# Fitting a minibinder to a bacterial endoribonuclease

A phenylalanine on a helix, with a glutamate as its next-door neighbour, marks this site on an endoribonuclease from Gammaproteobacteria. The binder is a helical protein of 79 residues.

Target sequence, possibly one domain of the enzyme: MSSHLVMQNIEALTSPGGHYSHVVTANNMSFISGLLPLDKNGVPLTDKPIEFQINQVLENLNACLIGIKAQKTDIAQVKMYITDINEWPVVNELYAKWIGEHKPARLVAGVKELHFGSKIEIEAMVIKEQTL

Starting binder: MNLYQRLMRLLSKLLVAIIYDDEAKAKKARAQTLKLAKKGLEDGSPEEKAQAKEMVDSKYWAGAMQAYDEYMAEQRAKQ

Co-folded model of the target and the binder:
């Protein structure tokens, strides 16, 4: 039983489909699990173009931020996994529009495949200001 | 930018307009896409005809047109 890790699921998202939590927090640092393009009912948008898939993933990330009372400017790192690197320019354009002027640490990697035939998955790390 | 890429850019504008619920931009982008594709198929060089056909036959094209049709059905239901 960990006394320093807070494991939390985000009510606005579909329940985790496996052995993980949506978010794990230690002090002011939160680790957000890889987010897939699943809607609020857990239905994958895998038959939709990449634009809809990244939009859904970013909405899911925003739901995690709201659930832990964080802002986009609290995102310290973003890791993006895509199955077709040729779609990177579109992914980057929509991500940049979503994140605005904030520039966290970032990884982008091409992968062979993602669950449910998804085109994109994003994980993030969040660091909030500590309050006393 | 070749004709395939030009069509892809217009389809991306269409999908982004749908995401942001901008009906006017979605209609404009769709009309521009169809006009350019028709011009490429009918009036293009042999290479341009092949590029337009490749795009029109693609899953990306099919998905974008289906998304537009679904979006417009939702917009009419709001009236």
């Amino acid at each position: 039983m960990s006394s320093h890790l807070v494991m939390q699921n985000i009510e606005a998202l579909t329940s985790p489909g496996g052995h993980y939590s949506h978010v794990v927090t230690a002090n002011n640092m939160s680790f957000i699990s890889g987010l897939l393009p699943l809607d609020k009912n857990g239905v994958p948008l895998t038959d939709k173009p990449i634009e809809f898939q990244i939009n859904q993933v970013l909405e899911n990330l925003n739901a995690c931020l709201i659930g832990i009372k964080a802002q986009k400017t609290d995102i310290a790192q973003v890791k993006m996994y895509i199955t077709d690197i040729n779609e990177w320019p579109v992914v980057n354009e929509l991500y940049a529009k979503w994140i605005g002027e904030h520039k966290p640490a970032r990884l982008v990697a091409g992968v062979k495949e993602l669950h449910f035939g998804s085109k994109i998955e994003i994980e993030a790390m969040v660091i909030k200001e500590q309050t006393l | 930018m070749n004709l395939y890429q030009r069509l892809m850019r217009l389809l991306s504008k269409l999908l982004v307009a749908i995401i942001y619920d901008d009906e006017a931009k979605a209609k404009k982008a769709r009309a521009q896409t169809l006009k350019l594709a028709k011009k490429g198929l009918e009036d293009g060089s042999p290479e341009e005809k092949a590029q337009a056909k490749e795009m029109v036959d693609s899953k990306y094209w099919a998905g974008a047109m289906q998304a537009y049709d679904e979006y417009m059905a939702e917009q009419r239901a709001k009236q």

All structures and binding outcomes here come from prediction, and none from measurement.

Initially, the binder's helix 1 sets Leu15, Ile18 and Ile19 around target Phe52, with Val16 against target Leu94 and Tyr20 against target Lys97. On its helix 4, Ala67 also meets Phe52, and Glu70 forms a salt bridge with target Lys48. Binder Ser12 and Tyr60 hydrogen-bond to target Glu51.

Every replacement is in the binder. Each mutant is built from, and compared with, the best design so far, called the template.

## p.Ser12Arg + p.Ile19Val

Q: If you try these helix 1 replacements, what do you anticipate for binding?

A: A predicted decline. In the template, Ser12 hydrogen-bonds to target Glu51, and Ile19 rests against target Glu51, Phe52 and Asn55. Arginine is much longer than serine, and valine is a carbon smaller than isoleucine. The mutant cannot be placed reliably, so neither can be singled out.

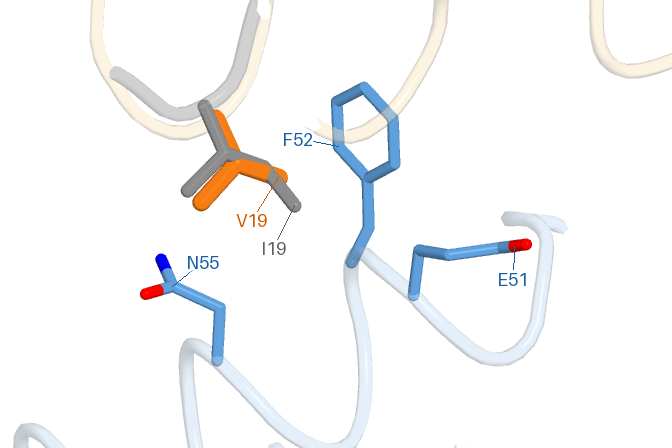
Binder p.Ile19Val, with the old side chain gray, the new one orange, and target Glu51, Phe52 and Asn55 blue. Here and below, any dashes link polar atoms that lie close in one sampled model; the text follows the consensus of the predictions, so the two can differ.

## p.Ser12Arg + p.Tyr20Ala

Q: Does this mutant bind more tightly than the template?

A: No, less tightly, by prediction. It gives up the serine hydroxyl that bonds to target Glu51 and the ring that lies against target Lys97. Either loss may matter, but the modelled complex is too uncertain to tell.

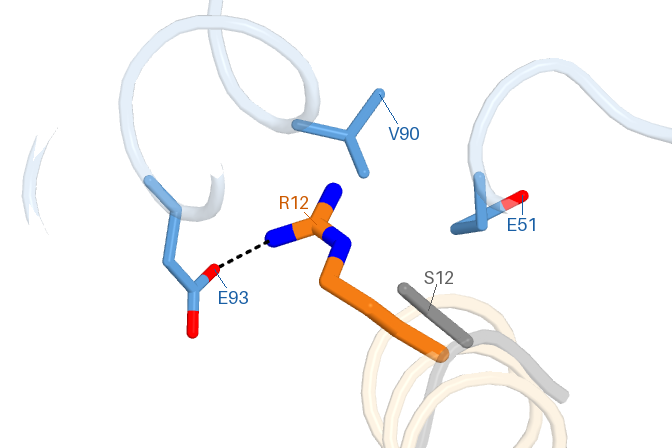
Binder p.Ser12Arg with target Glu51, Val90 and Glu93.

## p.Ile19Val + p.Tyr60Arg

Q: Would swapping the template for this mutant improve our hit?

A: Yes, a predicted improvement. Val19 keeps isoleucine's contacts with target Glu51, Phe52 and Asn55. On helix 4, Tyr60 touches target Pro49 and hydrogen-bonds to Glu51, whereas Arg60 forms a salt bridge with that glutamate. Charge pairing is a plausible reason for the gain, though the replacements are not tested separately. Both enter the template.

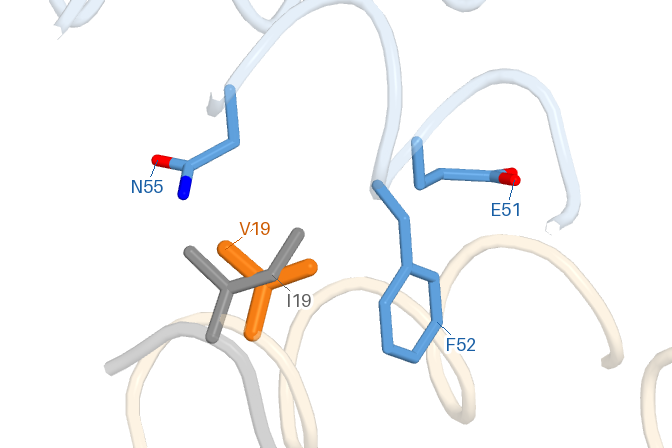
Binder p.Ile19Val with target Glu51, Phe52 and Asn55.

## p.Ser12Asn + p.Ala67Glu

Q: Would you expect these replacements to loosen the binder's hold?

A: Yes, the predicted hold loosens. Glu67 keeps alanine's contact with target Phe52, reaches target Pro49 and adds a salt bridge to target Lys48. Asn12, however, loses serine's hydrogen bond and only grazes target Glu51 and Val90. That loss, or the cost of putting a carboxylate beside nonpolar rings, may outweigh the additions.

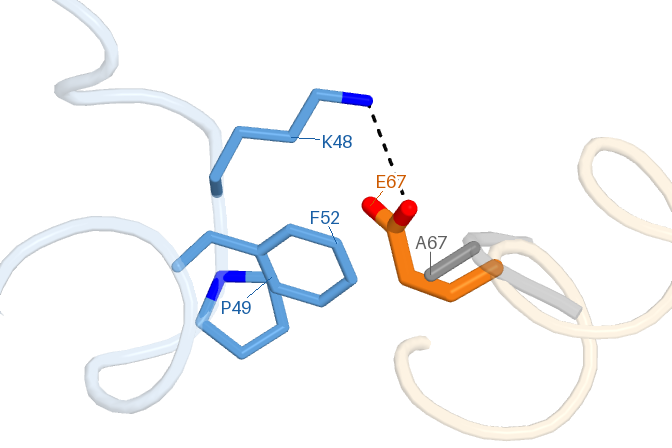
Binder p.Ala67Glu with target Lys48, Pro49 and Phe52.

## p.Ile18Tyr + p.Val19Phe

Q: What would you expect if this mutant were tested against the target?

A: Expect much weaker binding. Ile18 and Val19 both touch target Phe52 from helix 1. Aromatic rings might seem natural partners for it, but they probably crowd a space suited to smaller side chains. No dependable arrangement emerges to confirm this.

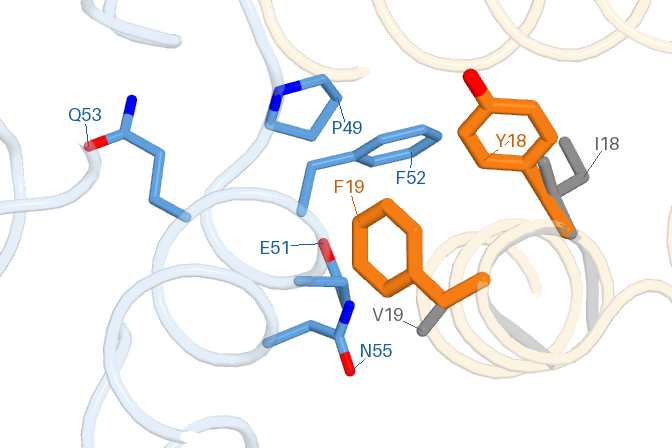
Binder p.Ile18Tyr + p.Val19Phe, overlaid on the template's pose, with target Pro49, Glu51, Phe52, Gln53 and Asn55.

## p.Ser12Arg + p.Ala67Ile

Q: What outcome for binding do you anticipate from this pair?

A: A computed decline. Arg12 trades serine's hydrogen bond to target Glu51 for contact with target Val90, and Ile67 touches target Pro49 as well as Phe52. Elsewhere, binder Arg60 and Glu70 lose their salt bridges to target Glu51 and Lys48. The extra packing apparently fails to repay those losses.

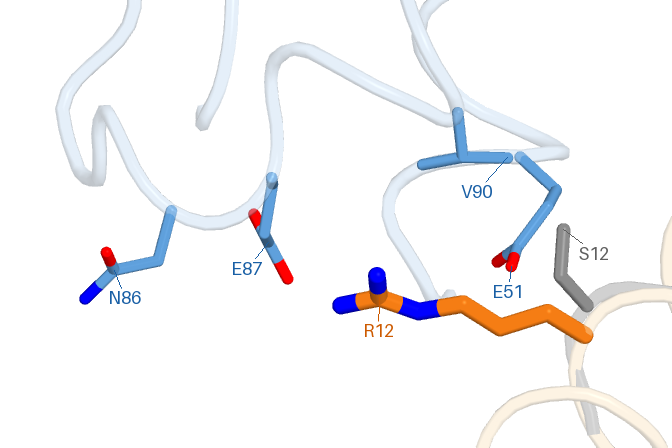
Binder p.Ser12Arg with target Glu51, Asn86, Glu87 and Val90.

## p.Ser12Tyr + p.Arg60Met

Q: Does this mutant hold the target more tightly than the template does?

A: No, it is predicted to bind far less tightly. Ser12 and Arg60 are both polar partners of target Glu51. Methionine cannot make a salt bridge, and tyrosine carries its hydroxyl much farther out than serine. The glutamate may be left unsatisfied, although the mutant's placement is unresolved.

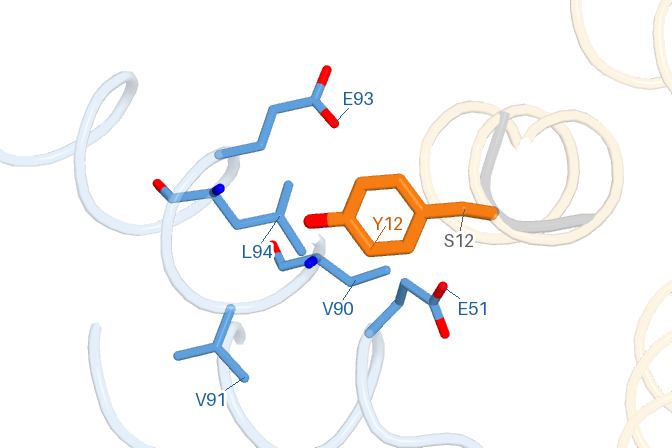
Binder p.Ser12Tyr, overlaid on the template's pose, with target Glu51, Val90, Val91, Glu93 and Leu94.

## p.Tyr20Arg + p.Glu70Ala

Q: Would adopting this mutant improve our hit?

A: No, a predicted setback. Tyr20 only brushes target Leu94 and Lys97 in this template, while Arg20 brings a positive charge close to that lysine. Ala70 gives up the salt bridge to target Lys48 and finds no lasting partner. Both changes look electrostatically unfavorable.

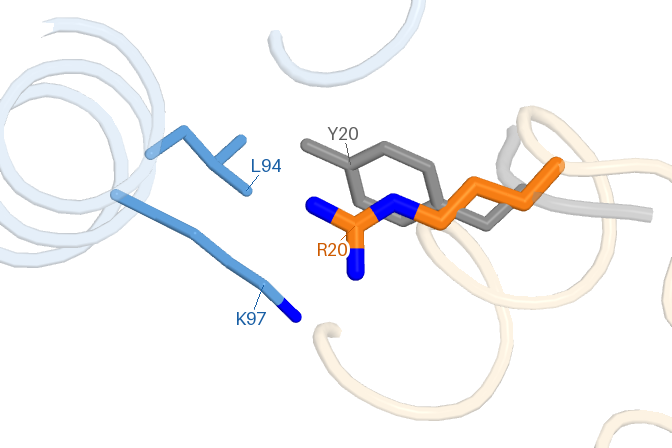
Binder p.Tyr20Arg with target Leu94 and Lys97.

## p.Ser12Arg + p.Tyr20Leu

Q: Would you expect this pair to loosen the binder's hold?

A: No, the modelled hold tightens. In place of serine's bond to target Glu51, Arg12 lies along target Pro89 and Val90, hydrogen-bonds to the Pro89 backbone and forms a salt bridge with target Glu93. Leu20 settles against target Leu94 and Lys97, which tyrosine only skims, and binder Val19 now reaches Leu94 too.

The earlier Arg12 mutants all fare worse, so its value seems to depend on its companions. Perhaps leucine lets helix 1 sit where arginine can reach these partners. Both replacements are carried forward.

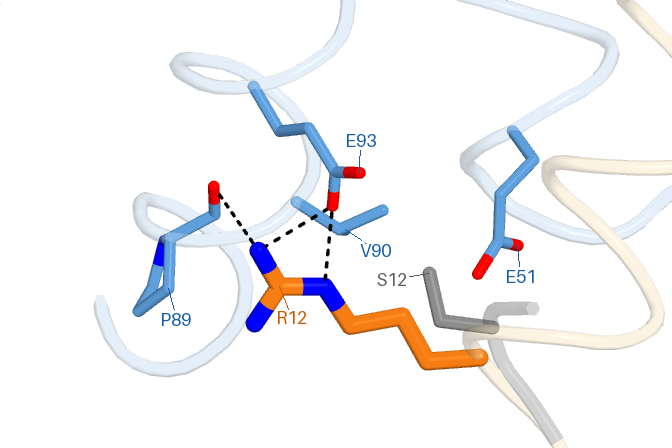
Binder p.Ser12Arg with target Glu51, Pro89, Val90 and Glu93.

## p.Arg12Ala + p.Leu20Tyr

Q: If you try these replacements, what happens to binding?

A: It is predicted to decline. Ala12 loses arginine's contacts with target Pro89, Val90 and Glu93, and scarcely reaches target Glu51. Tyr20 still lies against target Leu94 and Lys97, but binder Val19 loses Leu94. Removing the arginine is a likely cost, though tyrosine may contribute.

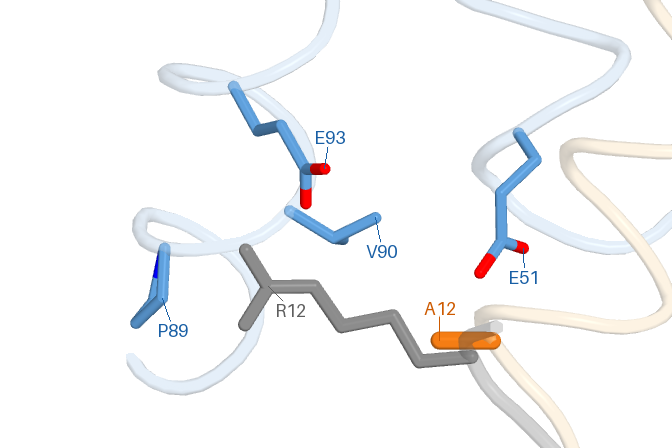
Binder p.Arg12Ala with target Glu51, Pro89, Val90 and Glu93.

## p.Ile18Tyr + p.Val19Phe, with Arg12 and Leu20 present

Q: What would you expect from this aromatic pair in the current template?

A: Expect far weaker binding again. Ile18 touches target Phe52, while Val19 nestles among target Glu51, Phe52, Asn55 and Leu94. The mutant has no trustworthy docked structure, but a similar result in both backgrounds supports the idea of crowding.

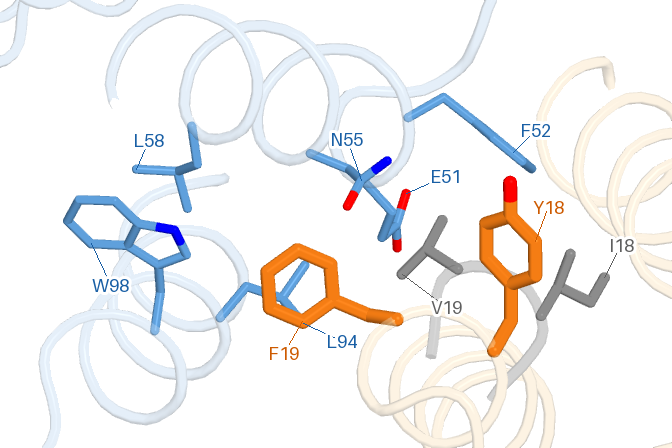
Binder p.Ile18Tyr + p.Val19Phe with target Glu51, Phe52, Asn55, Leu58, Leu94 and Trp98.

## p.Leu20Glu + p.Arg60Lys

Q: Does this mutant bind more tightly than the template?

A: No, far less tightly, as computed. Glu20 could in principle pair with target Lys97, but it puts a charge where leucine covers target Leu94. Lys60 stays positive, yet lacks arginine's reach and forked hydrogen-bonding group for target Glu51. With the binding geometry unsettled, both explanations are tentative.

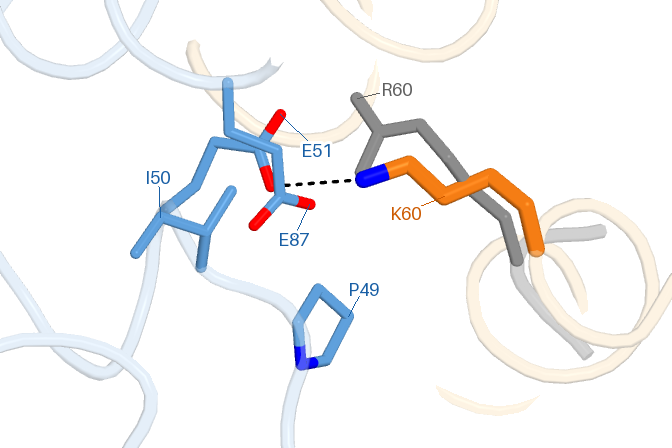
Binder p.Arg60Lys with target Pro49, Ile50, Glu51 and Glu87.

## p.Leu15Phe + p.Leu20Phe

Q: Would exchanging the template for this mutant improve our hit?

A: No, a large predicted setback. Leu15 fits against target Pro49 and Glu51, and Leu20 against target Leu94 and Lys97. Phenylalanine is also hydrophobic, so its size and flat shape are the likelier problem. The new contacts cannot be assigned reliably.

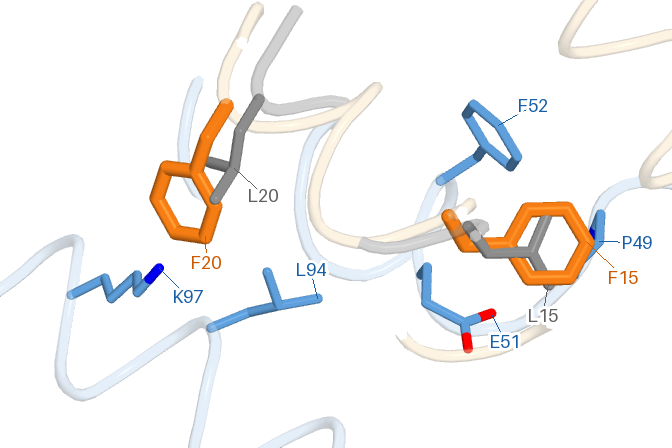
Binder p.Leu15Phe + p.Leu20Phe with target Pro49, Glu51, Phe52, Leu94 and Lys97.

## p.Asp22Glu + p.Lys27Gln

Q: Would you expect these replacements to loosen the hold?

A: No, they are predicted to tighten it. One lengthens an acidic side chain in a binder loop, and the other removes a positive charge from helix 2. Neither position touches the target consistently, before or after, so contacts do not explain the gain. Both join the template.

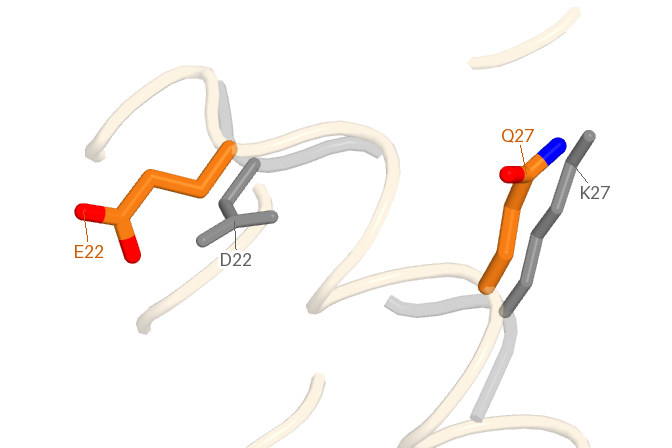
Binder p.Asp22Glu + p.Lys27Gln, with no target residue near enough to draw.

## p.Val16Arg + p.Val19Tyr

Q: What would you expect on testing this mutant against the target?

A: Much weaker binding is expected. Both valines touch target Leu94, and Val16 also meets target Glu93. Arginine might pair with that glutamate, but both replacements add bulk and polarity where helix 1 lies close to the target. Poor fit is plausible, though no clear complex is predicted.

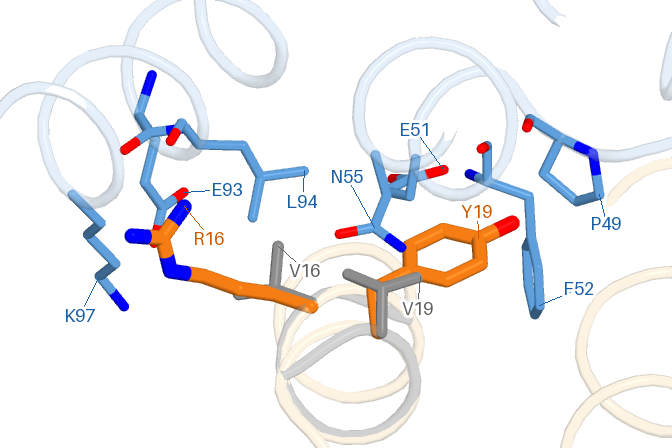
Binder p.Val16Arg + p.Val19Tyr, overlaid on the template's pose, with target residues including Phe52, Asn55, Glu93 and Leu94.

## p.Leu15Thr + p.Val19Gln

Q: If you make these replacements, what outcome do you anticipate?

A: A steep predicted decline. Threonine offers less nonpolar surface than Leu15 does to target Pro49 and Glu51. Glutamine brings an amide to valine's place beside target Phe52 and Leu94. Hydrophobic packing probably suffers, although the mutant's position is uncertain.

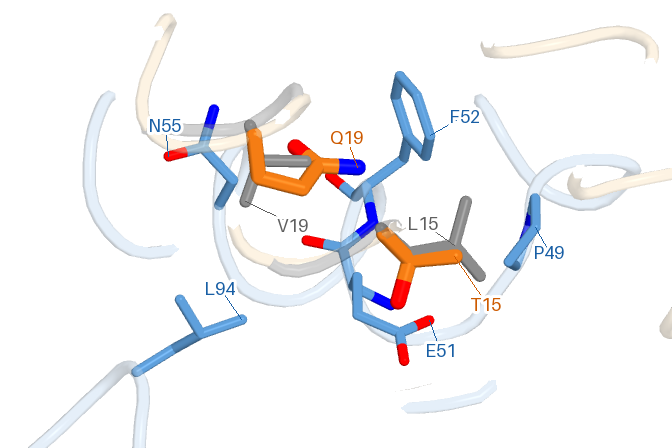
Binder p.Leu15Thr + p.Val19Gln, overlaid on the template's pose, with target Pro49, Glu51, Phe52, Asn55 and Leu94.

## p.Arg12Lys + p.Val19Gly

Q: Does this mutant grip the target more tightly than the template does?

A: No, its computed grip is far weaker. Lysine may struggle to engage target Glu93 and the Pro89 backbone together, as arginine does. Glycine removes the side chain that meets target Phe52 and Leu94, and tends to destabilize helices. There is no convincing bound structure to separate these possibilities.

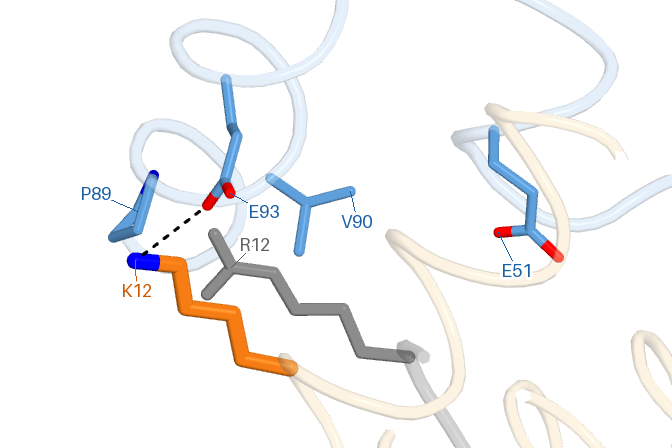
Binder p.Arg12Lys with target Glu51, Pro89, Val90 and Glu93.

## p.Gly63Asp + p.Glu74Asp

Q: Would swapping the template for this helix 4 mutant improve our hit?

A: Yes, an improvement is predicted. Gly63 has no stable target contact, whereas Asp63 rests against Pro49 in a target loop. Position 74 makes no lasting contact with either side chain. The added packing may help, as may removing a glycine from a helix, but the credit cannot be divided. Both replacements are kept.

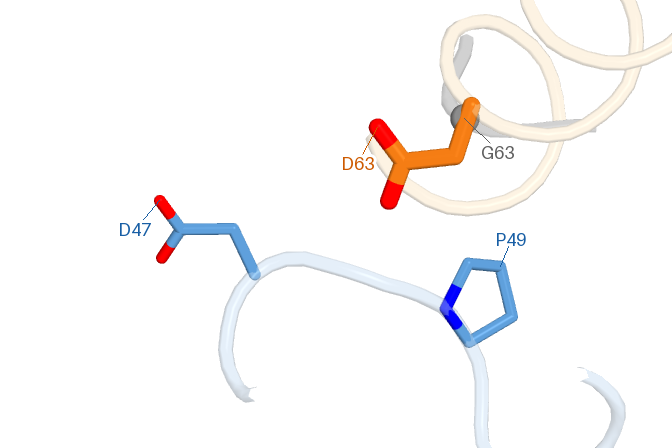
Binder p.Gly63Asp with target Asp47 and Pro49.

## p.Arg12Ala + p.Val19Trp

Q: Would you expect this pair to loosen the binder's hold?

A: Yes, the predicted hold loosens greatly. Alanine cannot reproduce arginine's bonds to target Pro89 and Glu93, and tryptophan is probably too large for valine's place beside target Phe52 and Asn55. This reasoning rests on the template, since the mutant has no well-defined placement.

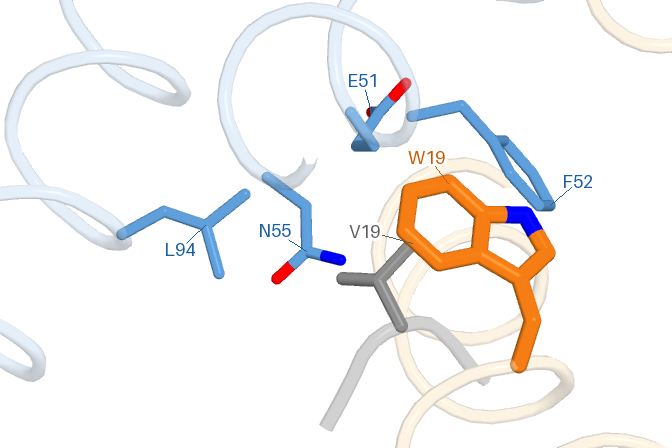
Binder p.Val19Trp, overlaid on the template's pose, with target Glu51, Phe52, Asn55 and Leu94.

## The resulting design

The best design carries p.Ser12Arg + p.Ile19Val + p.Tyr20Leu + p.Asp22Glu + p.Lys27Gln + p.Tyr60Arg + p.Gly63Asp + p.Glu74Asp. Its predicted binding is far better than the starting binder's, and its interface is modelled with confidence.

Final binder: MNLYQRLMRLLRKLLVAIVLDEEAKAQKARAQTLKLAKKGLEDGSPEEKAQAKEMVDSKRWADAMQAYDEYMADQRAKQ

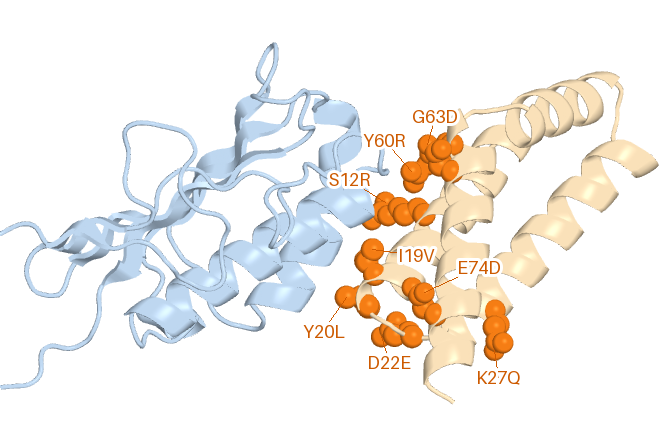
The final complex, with the target pale blue, the binder pale orange and side chains that differ from the start as orange spheres.

## What this target wants from a binder

The predictions favor an aliphatic face on binder helix 1: Leu15 against target Pro49 and Glu51, Ile18 against target Phe52, and Val16 and Leu20 against target Leu94. At its centre, a compact Val19 touches target Glu51, Phe52, Asn55 and Leu94.

Around that face, they favor complementary charges. Binder Arg60 pairs with target Glu51, and binder Glu70 with target Lys48. Binder Arg12 engages target Glu93 and the Pro89 backbone, though it is part of a gain only alongside Leu20. On binder helix 4, the small Ala67 and Asp63 meet target Phe52 and Pro49, respectively.

The predictions disfavor mutants with aromatic rings at binder positions 15, 18 or 19, glycine or glutamine at 19, threonine at 15, arginine at 16, a charge at 20, or larger side chains at 67. They also disfavor those with lysine in place of either interface arginine. Because the replacements come in pairs, each warning is an inference. Together they point to keeping the central side chains aliphatic and modest in size, and avoiding changes that cost the surrounding salt bridges.